# Designing a minibinder against a DsrE family protein

A methionine on one helix of the target, a DsrE family protein, offers a flexible, greasy surface to a 66-residue minibinder. The site continues across a neighbouring helix and onto the target's strands.

Target sequence: MKLGIVLNTNDAESVWNAFRLANASLKENRETTVFLLGKAVECENIQKDDFDVQKELNSFKESNGRLLACGTCLRLREQKTKVCSVSSMQELLELVKESDKLISLG

Starting design: AIIETLVSIIEKVMKEIEKLIKTKEYYKKRKNNKKKIKKLEKKIKEGMEILDGLISLFVIVIAIIP

The two are predicted to dock like this:
Amino acid sequence: MKLGIVLNTNDAESVWNAFRLANASLKENRETTVFLLGKAVECENIQKDDFDVQKELNSFKESNGRLLACGTCLRLREQKTKVCSVSSMQELLELVKESDKLISLG
Amino acid sequence: AIIETLVSIIEKVMKEIEKLIKTKEYYKKRKNNKKKIKKLEKKIKEGMEILDGLISLFVIVIAIIP
Repeated sequence: MKLGIVLNTNDAESVWNAFRLANASLKENRETTVFLLGKAVECENIQKDDFDVQKELNSFKESNGRLLACGTCLRLREQKTKVCSVSSMQELLELVKESDKLISLG
Repeated sequence: AIIETLVSIIEKVMKEIEKLIKTKEYYKKRKNNKKKIKKLEKKIKEGMEILDGLISLFVIVIAIIP
């Protein structure tokens, strides 16, 4: 089963929970993609003591999770990424079509 | 359908905002363009607000339509 998570927020708790869900999915041996859209492309820079986004994001990457960010969203925000594969709205459309389960947060 | 249409609209808005940004950068390299730059910054801000709304709508639509 393929799980797609579309994330459209930079709220620390929401992002933290999204990656916790993604990590739980990988632990269940499910192919899992997190696609960052809009403000969520900023999520690798979140520093919040109560919600350790960095821990969960790093765990997702180390567990061979697929982490994509909309390239245009990055450019429009003058954001560069060190952790995401740069992707597109067309690849997001393909993710929507190919996922067995699709969840959106934001 | 609706999801493909929303993607197309979002891409179109993204392209328009990128054009505005490129035009702003062009005028930043030239002197005596402060008024044009400020007008462009206002248009870019307005475009980003529209884009944020469209993305929020897209996120809702993919949650309720298979």

All structures and binding effects described here come from computer prediction, not from laboratory measurement. Each variant carries one replacement in the binder and is compared with the parent, the best design so far.

## E to M at position 11

Q: Binder E11, in helix 1, rests against target M89. Hypothetically, would M here make binding worse or better?

A: Neither, by prediction, so the starting design remains the parent. M11 also meets M89, suggesting that glutamate's hydrocarbon stem already serves this contact.

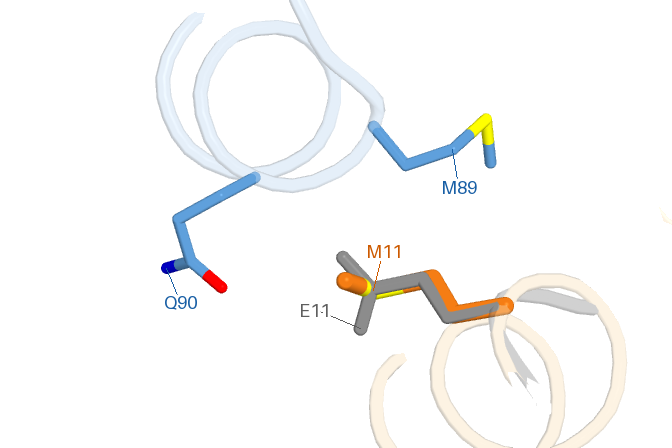
E to M at position 11 near target M89 and Q90, with the old side chain gray, the new one orange and target residues blue. Only one of the repeated predictions is pictured each time, with dashes for its possible hydrogen bonds; the discussion ignores those that don't recur across predictions.

## E to M at position 4

Q: Binder E4, early in helix 1, grazes target L93. What is the expected binding outcome of M here?

A: Probably diminished binding. M4 settles against L93 and binder I21 reaches target L76, but binder M14 loses target M89. That loss may outweigh the gains.

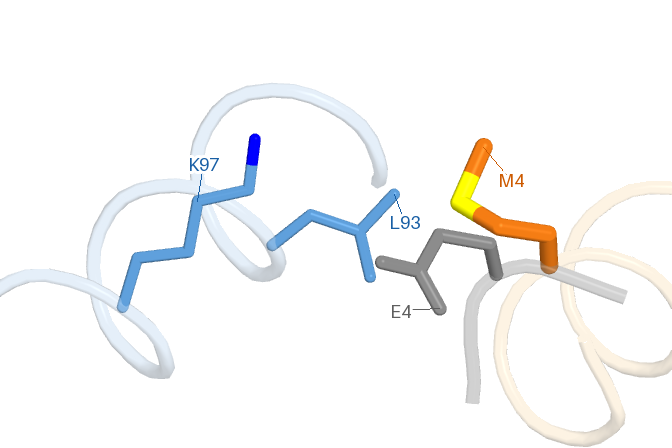
E to M at position 4, with target L93 and K97.

## E to Q at position 4

Q: Glutamine keeps the size of binder E4, beside target L93, without its charge. Should this be considered a predicted gain-of-binding variant?

A: No, it is predicted to lose binding. Q4 only brushes target L93 and K97, and binder I21 again reaches target L76. Both replacements here remove a negative charge, which may help near K97 or stabilize the start of the helix.

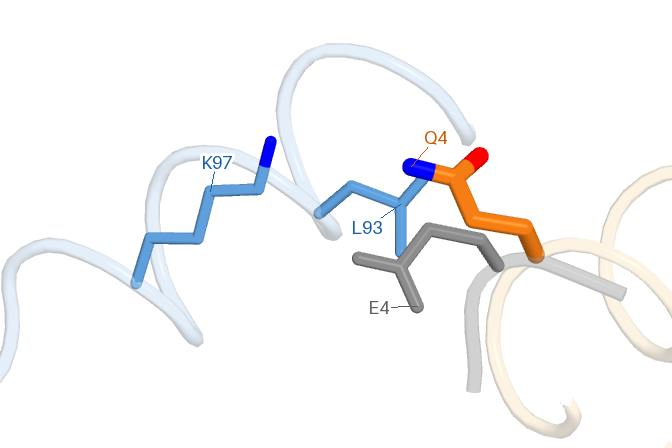
E to Q at position 4, with target L93 and K97.

## F to W at position 58

Q: Binder F58, in helix 2, lies against target L37 and L92. Would W make modelled binding worse or better?

A: Neither, so F stays. The larger ring keeps both leucines and adds target V96, while binder V59 loses its backbone hydrogen bond to target S104. These effects may cancel.

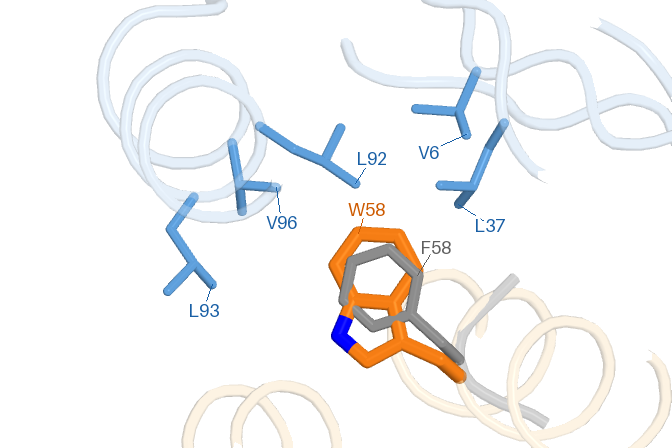
F to W at position 58, with target V6, L37, L92, L93 and V96.

## I to D at position 10

Q: Binder I10, in helix 1, leans on target M89. What is the expected binding outcome of D here?

A: Probably weaker binding. D10 still meets M89, and binder I21 gains target L76. A short, charged side chain is likely a poor substitute for isoleucine's fit against methionine.

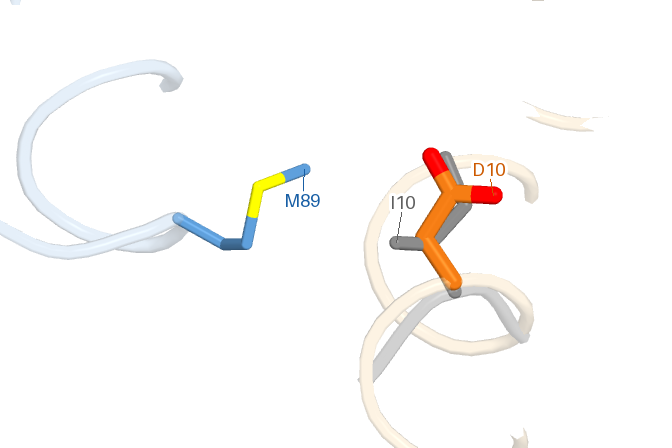
I to D at position 10, with target M89.

## A to F at position 63

Q: Binder A63, late in helix 2, just reaches target S104. Is F expected to give a gain-of-binding variant?

A: No, a loss is predicted. F63 covers target L102, I103 and S104, and binder I21 gains target L76. However, binder V59 loses its backbone hydrogen bond to S104, and binder I62 loses target V6. The ring may push its neighbours out of place.

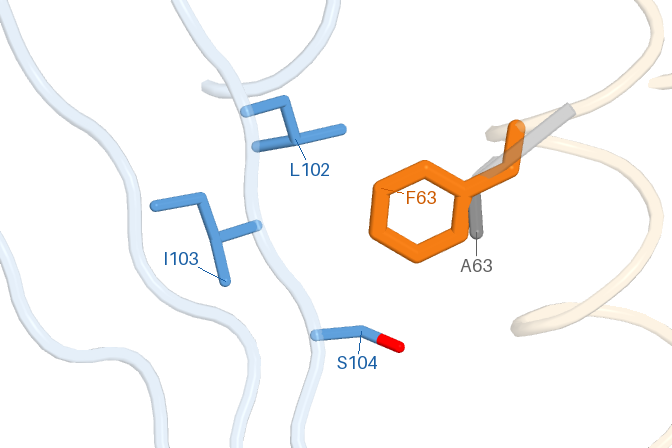
A to F at position 63, with target L102, I103 and S104.

## A to Q at position 63

Q: Hypothetically, would replacing binder A63, with its faint contact to target S104, by Q make binding worse or better?

A: Better, in the prediction, and this variant becomes the parent. Q63 lies along target I103 and S104 and hydrogen-bonds to the backbone of target L102. A slender side chain with an amide tip seems suited to the strand's available backbone groups.

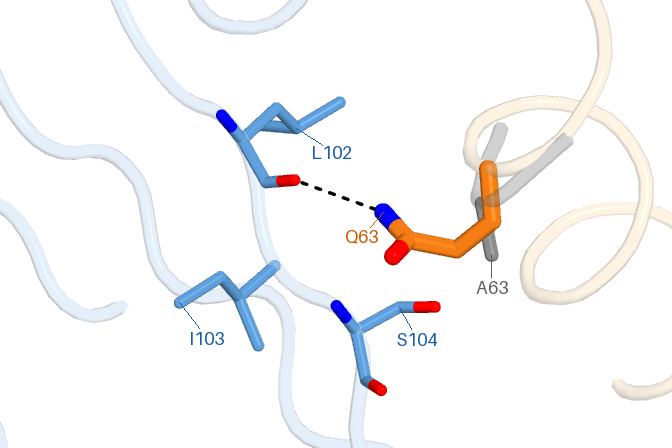
A to Q at position 63, with target L102, I103 and S104.

## I to N at position 55

Q: Binder I55, in helix 2, contacts target N8 and L37. What is the expected binding outcome of N here?

A: Probably improved binding, and N55 joins Q63 in the parent. N55 keeps L37 but leaves N8. Binder D52 gains a salt bridge to target K39, while binder E11 loses a hydrogen bond to target Q90. A compact polar residue may suit this partly polar spot and let D52 approach the lysine.

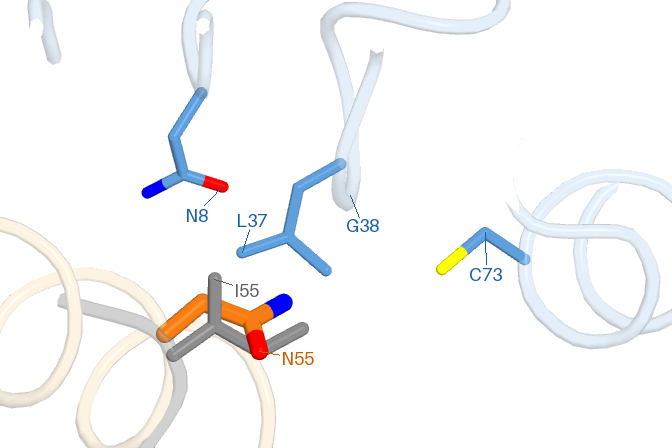
I to N at position 55, with target N8, L37, G38 and C73.

## I to T at position 17

Q: Binder I17, in helix 1, touches target L76. Should T here count as a predicted gain-of-binding variant?

A: No, it is computed to be neutral, and I stays. T17 still meets L76, although binder M14 loses that leucine. Threonine's similar branching may preserve enough of the contact.

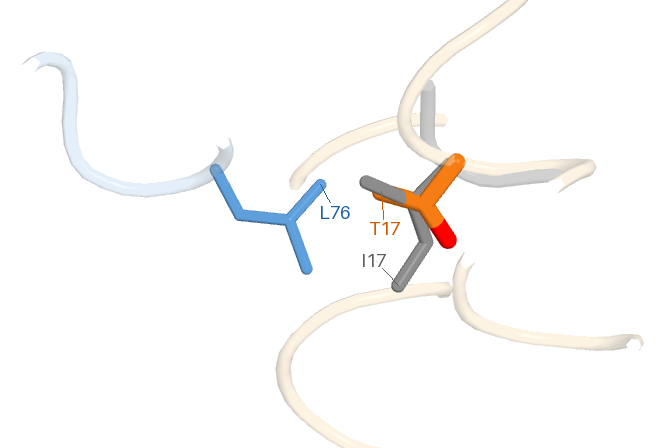
I to T at position 17, with target L76.

## P to A at position 66

Q: Binder P66, in the terminal loop, makes no lasting target contact. Would A make predicted binding worse or better?

A: Neither, so P stays. A66 reaches target L102, and binder I3 reaches target L93. Binder Q63 trades its packing against target I103 and S104 for hydrogen bonds to S104, including its backbone. The exchange appears roughly even.

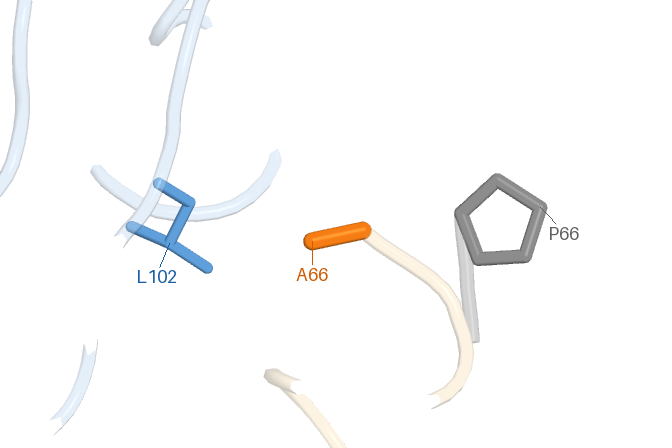
P to A at position 66, with target L102 and the old binder laid onto the new pose.

## M to L at position 48

Q: Binder M48, in helix 2, sits against target L76 and R77. What is the expected binding outcome of L here?

A: Probably diminished binding. L48 holds no consistent contact with the target. Leucine is also hydrophobic, but it likely lacks the reach of methionine's unbranched chain.

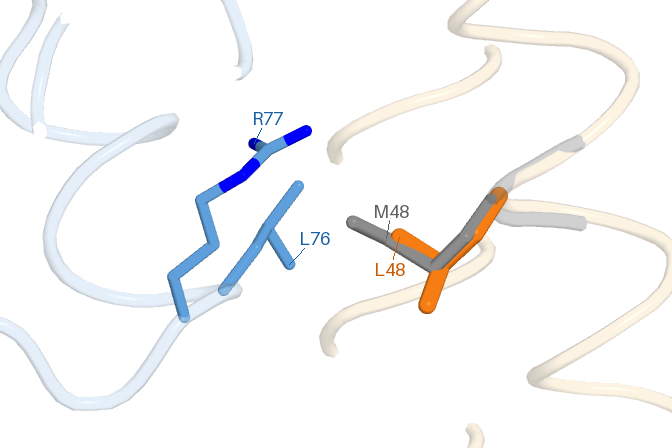
M to L at position 48, with target L76 and R77.

## Q to N at position 63

Q: Binder Q63 hydrogen-bonds to the target's L102 backbone and lies along I103 and S104. Is N expected to give a gain-of-binding variant?

A: No, it is predicted to lose binding. N63 hydrogen-bonds to S104 but gives up the L102 bond and the packing. With one carbon fewer, the amide apparently falls short.

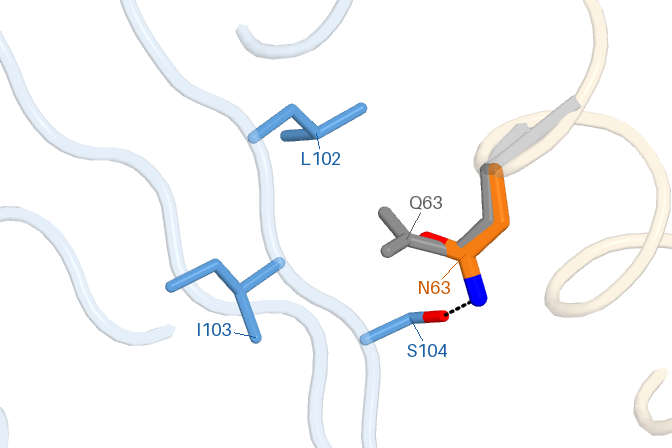
Q to N at position 63, with target L102, I103 and S104.

## K to E at position 43

Q: Binder K43, in helix 2, has no persistent target contact. Would reversing its charge with E make modelled binding worse or better?

A: Neither, and K stays. E43 also remains clear of the target, probably too distant for its charge to matter.

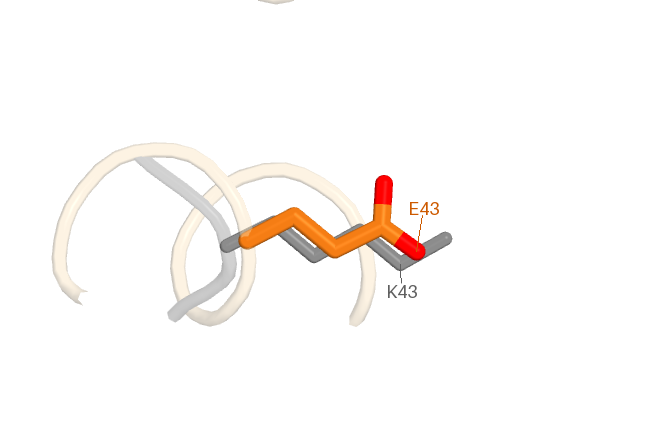
K to E at position 43, with no target residue close enough to draw.

## I to L at position 10

Q: Binder I10 rests on target M89. What is the expected binding outcome of its isomer, L?

A: Probably weaker binding. L10 still touches M89, so the contacts do not explain the drop. Since D also fares worse, isoleucine's particular shape may matter.

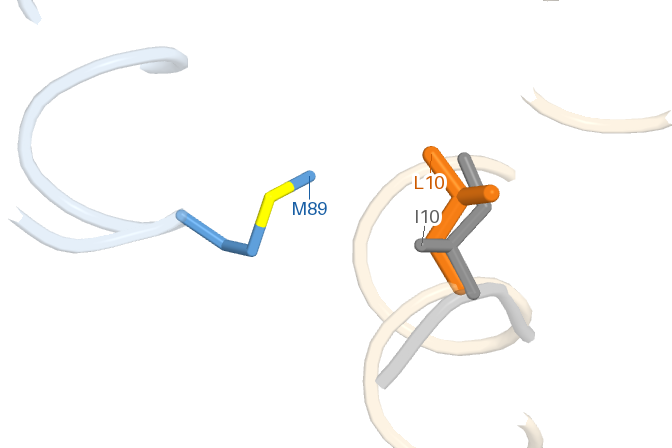
I to L at position 10, with target M89.

## V to Y at position 7

Q: Binder V7, in helix 1, also meets target M89. Should Y here be considered a predicted gain-of-binding variant?

A: No, a loss is predicted. Y7 keeps M89 and adds target Q90, so no lost contact accounts for it. The ring may be too bulky for a close fit.

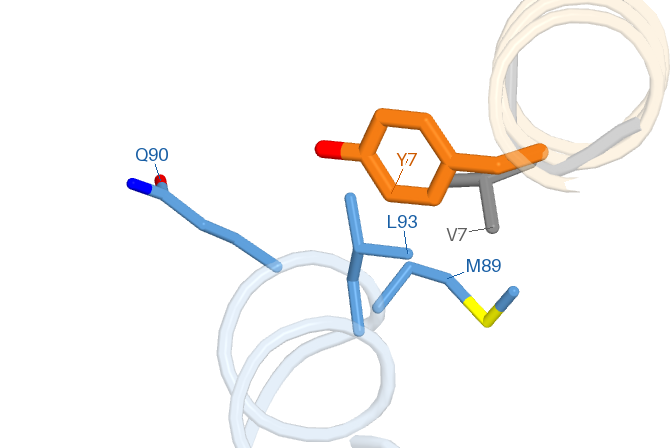
V to Y at position 7, with target M89, Q90 and L93.

## K to I at position 36

Q: Binder K36, in helix 2, makes no regular target contact. Hypothetically, would I make binding worse or better?

A: Neither, by prediction, and K stays. I36 finds no target partner either, so its hydrophobicity presumably adds nothing to the interface.

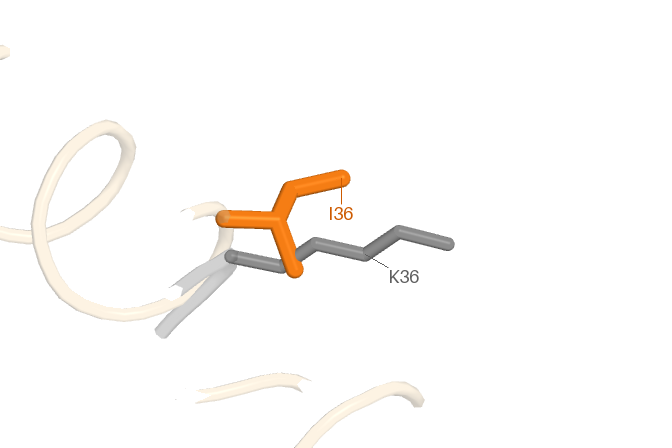
K to I at position 36, with no target residue close enough to draw.

## S to P at position 56

Q: Binder S56, within helix 2, skims target N8 and G106. What is the expected binding outcome of P here?

A: Probably greatly diminished binding. P56 skims the same residues, binder N55 gains packing and a hydrogen bond with N8, and binder M14 reaches target C70. However, binder D52 loses its salt bridge to target R77. Proline cannot donate a backbone hydrogen bond and likely distorts this stretch of helix.

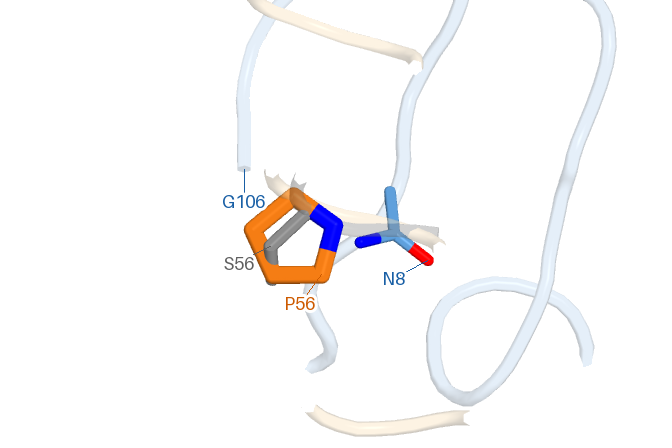
S to P at position 56, with target N8 and G106.

## The resulting design

The best design carries A to Q at position 63 and I to N at position 55. It is predicted to bind far better than the start, with a confidently modelled interface.

Final design: AIIETLVSIIEKVMKEIEKLIKTKEYYKKRKNNKKKIKKLEKKIKEGMEILDGLNSLFVIVIQIIP

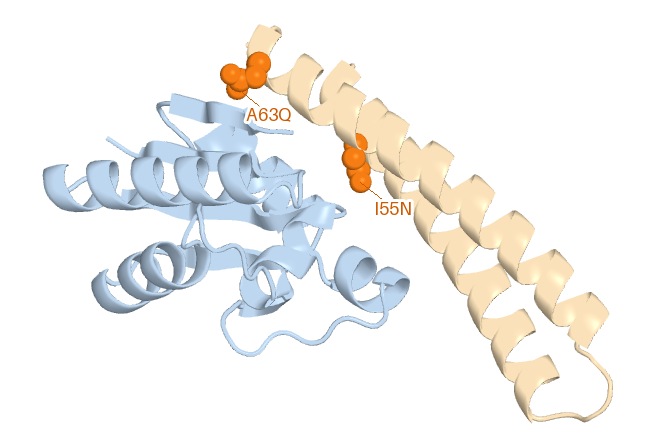
The final complex, with the target pale blue, the binder pale orange and the changed side chains as orange spheres.

## What this target wants

On helix 1, the predictions favor binder V7, I10, E11 and M14 gathered around target M89, with E4 beside target L93. Position 11 tolerates M. Binder M14 and I17 cover target L76, with T tolerated at 17, and binder E18 pairs with target R75.

On helix 2, they favor a long, flexible M48 against target L76 and R77, an acidic D52 between target K39 and R77, and a compact, polar N55 at target L37. Binder F58, V59 and I62 supply hydrophobic contacts across the strands and adjoining helix, and Q63 has the length to hydrogen-bond to the target's L102 backbone. Binder positions 36, 43 and 66 tolerate the replacements tried.

The predictions disfavor large rings at binder positions 7 and 63, shorter reach at 48 and 63, D or L at 10, removing the charge at 4 and, most strongly, proline at 56. An added contact alone does not ensure better predicted binding.